# Fitting a minibinder to a TetR family regulator

A tryptophan sits on one helix of this site, its indole ring offering both a broad nonpolar face and a hydrogen-bond donor. It belongs to our target, a TetR family transcriptional regulator from Actinomycetes. None of the binders here has been made or assayed, so all structures and outcomes are predictions.

Target: MRADARANRDAILAAARTLYASDSVVPYSAVAAEAGVGIATLYRHFPTPDDLIEGLARDIAAQIRDICARRLEEMGTDPAAGWTGFAGDIAALRLGILFPHLFRGLSTDTLPRSIHDLREETFGAIDTVVDAARSAGLVRHDASTLQIHLGLSLLTRPTPEIVDQLVPGLTDWLIDVFLRGLRP

Starting binder: SEEEFEELLNYDESELLAMIIKVLQKADDNGGKMSAEEFDRLIKLLIVYWSFSDGMFIEFMISD

Binder residues run from 1 to 64, and every higher number belongs to the target. Each mutant is compared with the template, the best design so far.

## The binder's loop and helices 3 and 4

Do Gly32→Val and Ala36→Asp make the binder stick better?

Prediction: No, binding is much worse. The mutant cannot be placed reliably on the target. In the template, loop residue Gly32 hydrogen-bonds backbone to backbone with Gly181, while Ala36 in helix 3 grazes Arg140 and Asp142. Valine may strain the loop, or aspartate may repel Asp142.

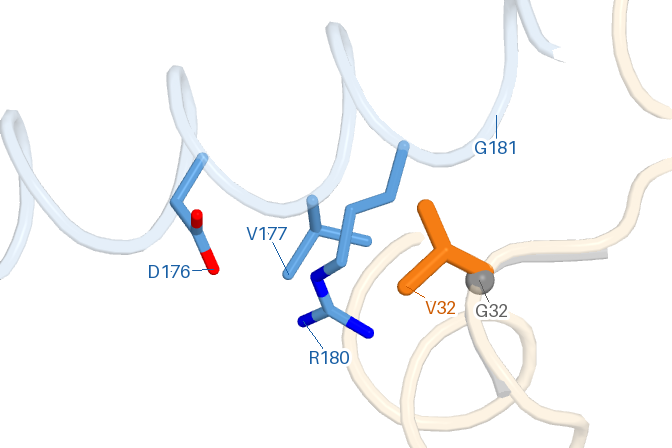
Gly32→Val, overlaid on the earlier pose near Arg180 and Gly181, with the old side chain gray, the new one orange and target residues blue. Throughout, dashed lines are the polar contacts of just the one model drawn; only those that persist from model to model count as bonds in the text.

What comes of Ala36→Met with Leu46→Thr?

Prediction: A large reduction in binding. Again no dependable pose emerges. Leu46, in helix 3, had rested against Leu154 and Leu155, which plausibly suit a small polar threonine poorly, though methionine could share the blame.

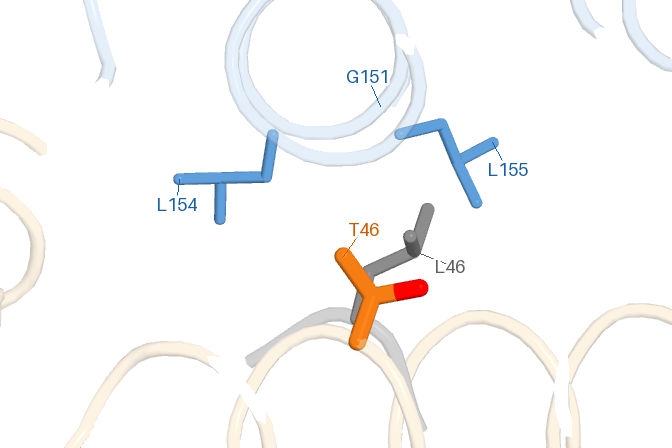
Leu46→Thr beside Gly151, Leu154 and Leu155.

Is binding preserved, improved or reduced by Glu59→Asn?

Prediction: Preserved. Both side chains only brush Thr108 from helix 4, so the charge seems to matter little. The template stays.

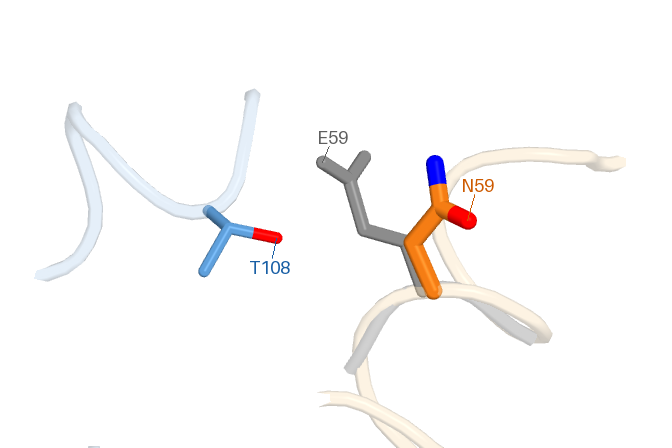
Glu59→Asn near Thr108.

Do Trp50→Asp and Met56→Val strengthen the hold?

Prediction: Yes, binding improves, and this mutant becomes the template. In helix 3, Trp50 lay against Gly96, Leu154 and Arg157; aspartate keeps only Leu154. In helix 4, valine trades methionine's contacts with Ser107, Thr108 and Leu111 for Phe99 and Pro100, retaining Phe103. The binder's Asp54 also gains a salt bridge to Arg104. Smaller side chains may let this region settle better, but neither change is tested alone.

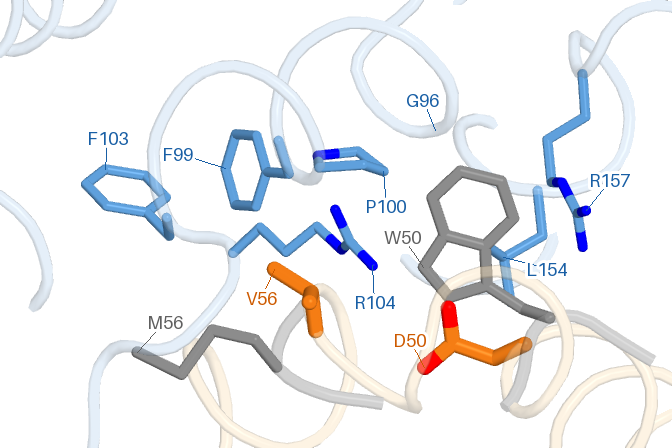
Met56→Val and Trp50→Asp among Phe99, Pro100, Phe103, Leu154 and Arg157.

## Around the target's Trp173 and Phe99

What follows from Leu17→Met and Leu24→Tyr, both in helix 2?

Prediction: A large drop in binding. Methionine only skims Thr159, where leucine sat firmly. Tyr24 retains Trp173, Leu174 and Val177 but loses Leu155, and the binder's Ile21 leaves Trp173. A ring may be too bulky for this nonpolar patch.

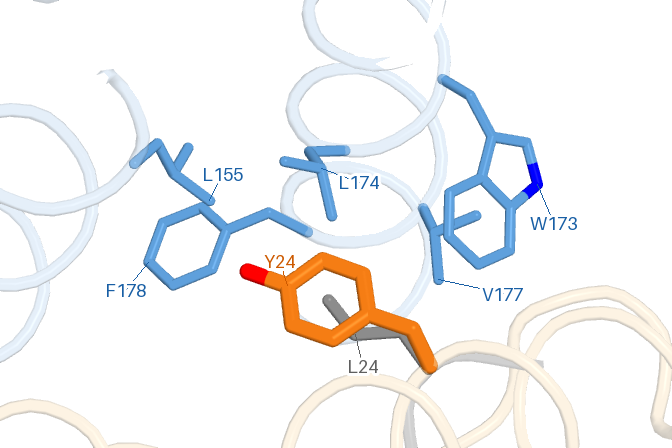
Leu24→Tyr near Leu155, Trp173, Leu174 and Val177.

How does binding fare with the loop changes Gly32→Pro and Ser35→Gln?

Prediction: It is reduced. Proline has no backbone NH and restricts the chain's shape, and the hydrogen bond to Gly181 disappears. Gln35 also loses serine's backbone bond to Arg140. Either loss could loosen the loop.

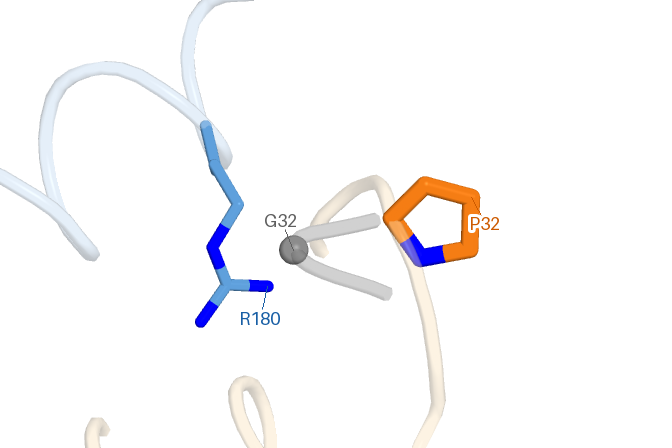
Gly32→Pro beside Arg180.

Does the binder grip better with Asp28→Phe and Val56→Trp?

Prediction: No, binding is far weaker. In helix 2, Asp28 hydrogen-bonds to Trp173 and forms a salt bridge with Arg180; phenylalanine still touches Trp173 but can do neither. Trp56 gives up Pro100 and reaches Thr108, Leu111 and the Leu106 backbone. The added surface apparently fails to repay what is lost.

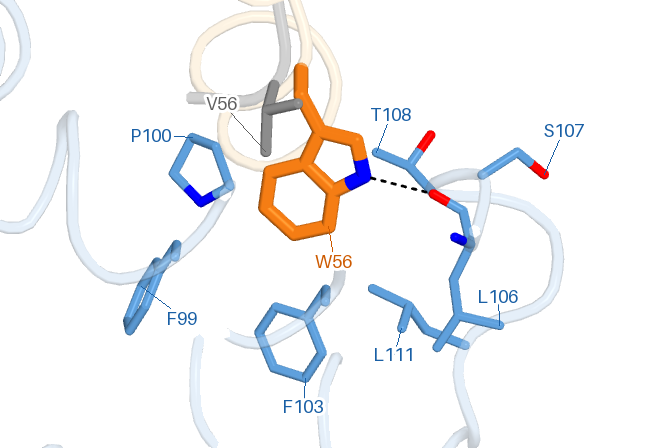
Val56→Trp near Phe99, Phe103, Leu106, Thr108 and Leu111.

What is the outcome of Leu46→Met with Phe57→Tyr?

Prediction: A large reduction in binding. Met46 shifts from Leu154 toward Gly151 and Phe178. In helix 4, Phe57 nestles among Phe99, His149, Leu150, Ser153 and Leu154; tyrosine adds hydrogen bonds to His149 and Ser153 but also leaves Leu154. Uncovering that leucine may outweigh the new bonds.

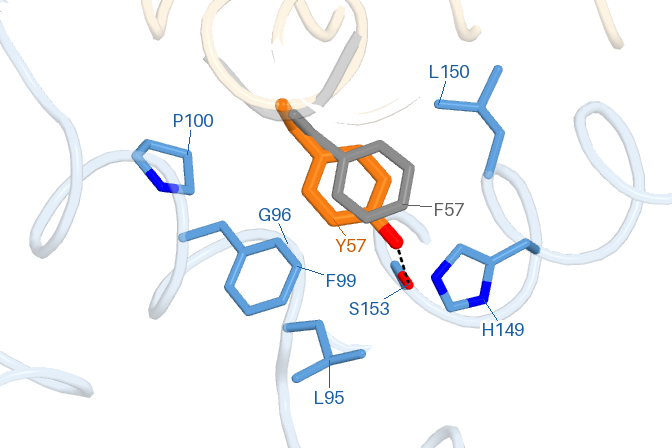
Phe57→Tyr among Phe99, His149, Leu150 and Ser153.

Is binding maintained after Gln25→Val and Asp28→Tyr in helix 2?

Prediction: No, it is greatly reduced. Both new residues touch Trp173, but the binder's Ile21 and Leu24 no longer do. Tyr28 lies against Arg180 without aspartate's salt bridge or its hydrogen bond to Trp173. Those same bonds vanished with phenylalanine, suggesting that the carboxylate matters.

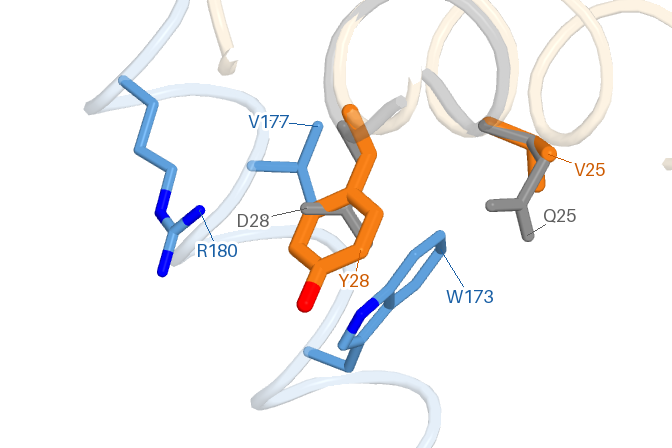
Asp28→Tyr and Gln25→Val beside Trp173, Val177 and Arg180.

## Around the target's Leu154 and Arg157

Do Leu46→Val and Tyr49→Glu in helix 3 help?

Prediction: No, binding worsens. Glu49 keeps tyrosine's backbone bond to Arg157 and adds a salt bridge, but the shorter Val46 no longer reaches Leu155. The lost nonpolar contact may cost more than the charge pair earns.

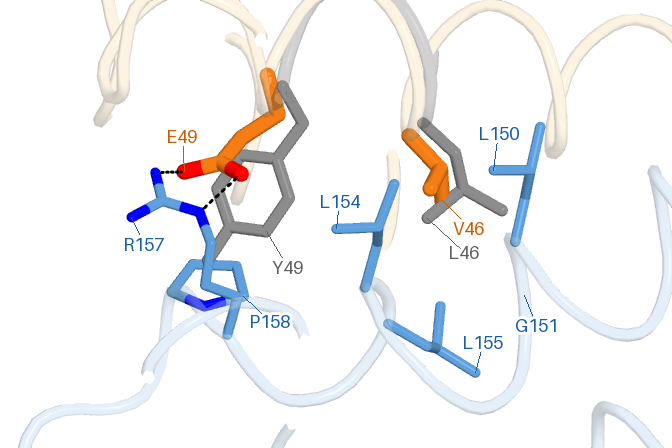
Leu46→Val and Tyr49→Glu near Leu154, Leu155 and Arg157.

What does Phe57→Trp do on its own?

Prediction: It reduces binding. The larger ring moves from His149 and Leu150 toward Gly96, Pro100 and Phe103. The binder's Val56 loses Pro100, and Asp54 its salt bridge to Arg104. This pocket seems sized for phenylalanine.

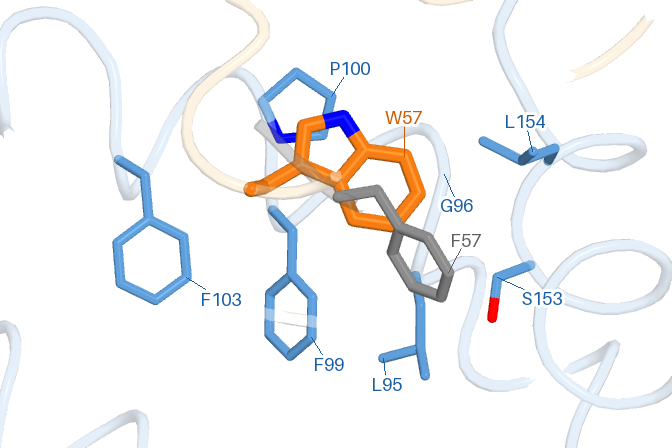
Phe57→Trp among Gly96, Phe99, Pro100, Phe103 and Leu154.

Is binding preserved, improved or reduced by Phe52→Lys with Ser53→Gly?

Prediction: Improved, making this the template. At the end of helix 3, Phe52 only grazed Arg157, and lysine has no lasting partner. Gly53 gives up serine's contact with Pro100, which the binder's Asp54 takes over. Further along, Met61's backbone bonds to Arg119 and Ser63 meets Leu111. A more flexible turn may help seat helix 4, though lysine could contribute too.

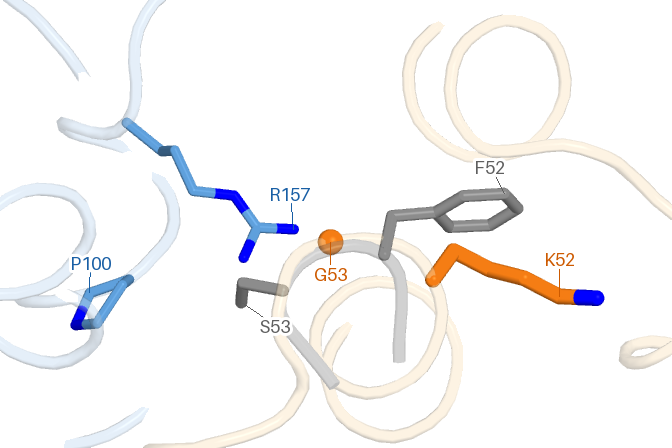
Ser53→Gly and Phe52→Lys near Pro100 and Arg157.

Does Tyr49→Arg make the binder stick better?

Prediction: Yes, binding improves, and the change joins the template. Tyrosine lay against Leu154 and Arg157. Arginine instead hydrogen-bonds to the Pro158 backbone, while the binder's Phe39 gains Gln147 and Phe178. Arg49 does bring a like charge close to Arg157, but salt bridges to Arg157 from the binder's Glu13, Asp50 and Asp54 may offset the repulsion.

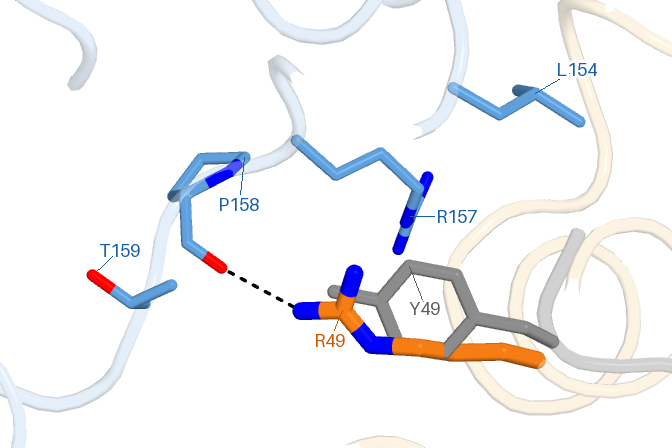
Tyr49→Arg beside Leu154, Arg157, Pro158 and Thr159.

## Helix 2 and the edges of the interface

What results from Ser14→Asp and Ile21→Val in helix 2?

Prediction: No meaningful shift in binding, so the template stands. Ser14 had no stable partner, and aspartate just brushes Pro160. Valine loosens isoleucine's contact with Leu170, apparently at little cost.

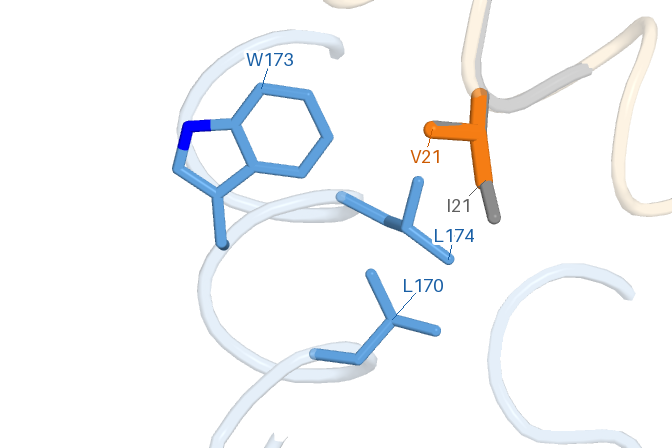
Ile21→Val near Leu170, Trp173 and Leu174.

Where does binding end up after Leu24→Phe and Leu46→Ile?

Prediction: It is reduced. Ile46 keeps leucine's partners, and Phe24 adds Leu155 and Phe178. However, the binder's Phe39 loses Gln147 and Phe178, and Arg49 its bond to Pro158. As with tyrosine, a ring at position 24 may disturb its neighbours.

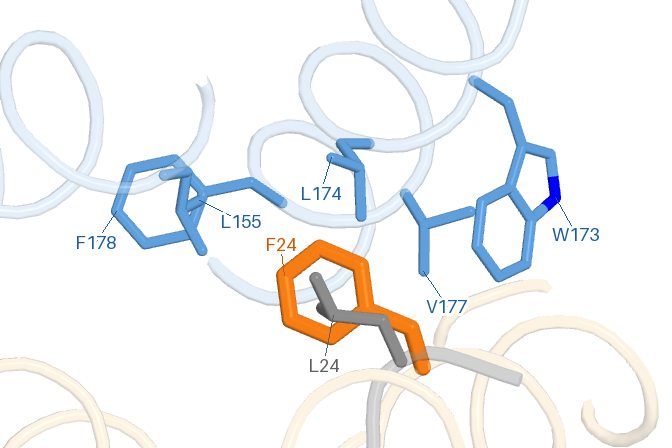
Leu24→Phe among Leu155, Trp173, Leu174, Val177 and Phe178.

Do Leu9→Met and Asp64→Asn tighten the complex?

Prediction: No, binding stays roughly where it was, and neither is kept. Position 9, in helix 1, has no lasting target contact either way. Asn64 loses aspartate's backbone bond to Asp109, which seems dispensable at the chain's end.

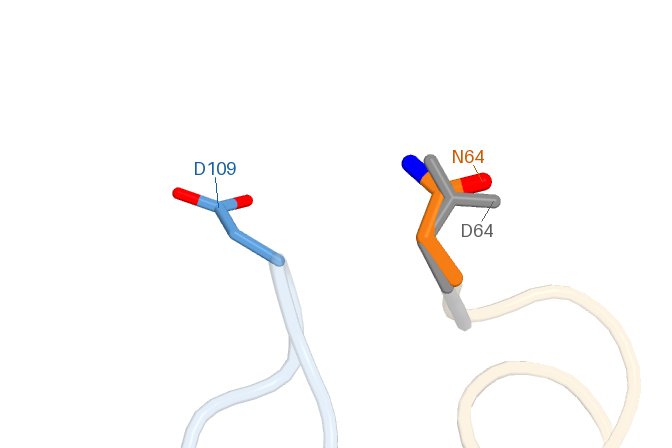
Asp64→Asn near Asp109.

What is the effect of Ile21→Val with Ser35→Thr?

Prediction: Little change in binding, so the template remains. Valine again eases off Leu170, and threonine loses serine's backbone bond to Arg140. That bond's apparent unimportance hints that proline was the larger problem in the Gly32→Pro mutant.

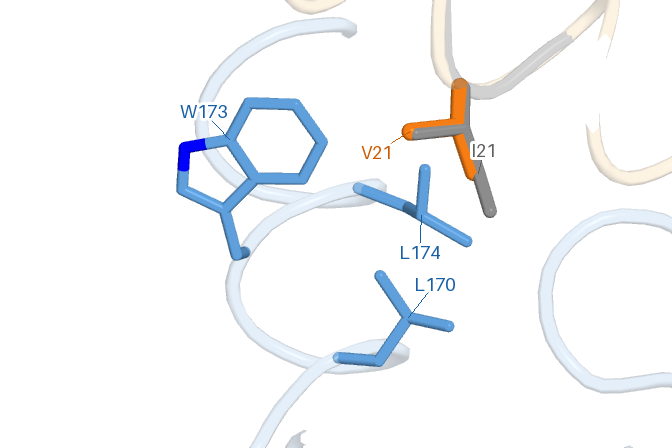
Ile21→Val beside Leu170, Trp173 and Leu174.

## The whole interface

The best design carries Tyr49→Arg, Trp50→Asp, Phe52→Lys, Ser53→Gly and Met56→Val. It has a confidently modelled interface and is predicted to bind far better than the starting design.

Final binder: SEEEFEELLNYDESELLAMIIKVLQKADDNGGKMSAEEFDRLIKLLIVRDSKGDGVFIEFMISD

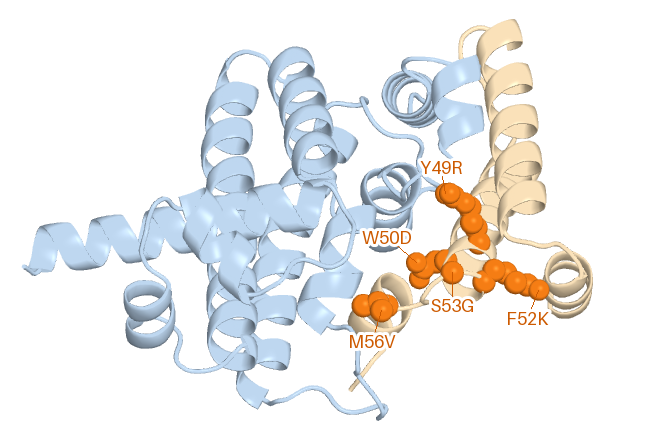
The final complex, with the target pale blue, the binder pale orange and side chains that differ from the start as orange spheres.

The predictions favor a closely fitted nonpolar core: Leu24 against Trp173, Leu174 and Val177, Leu46 against Leu154 and Leu155, and Phe57 between Phe99 and Leu150. Phe39, never varied, covers Phe178 and Leu182. At the borders, they favor Asp28 for Trp173 and Arg180, Gly32 beside Gly181, and Arg49 reaching the Pro158 backbone. Acidic residues around Arg157, a compact Val56, and Lys52 with Gly53 at the turn complete the preferred arrangement.

They disfavor aromatic rings at 24 and 28, larger rings at 56 and 57, and replacing Gly32 or Leu46. Among these, only Phe57→Trp is tested alone, so the other warnings rest on paired changes. Positions 9, 14, 21, 35, 59 and 64 appear to tolerate modest substitutions.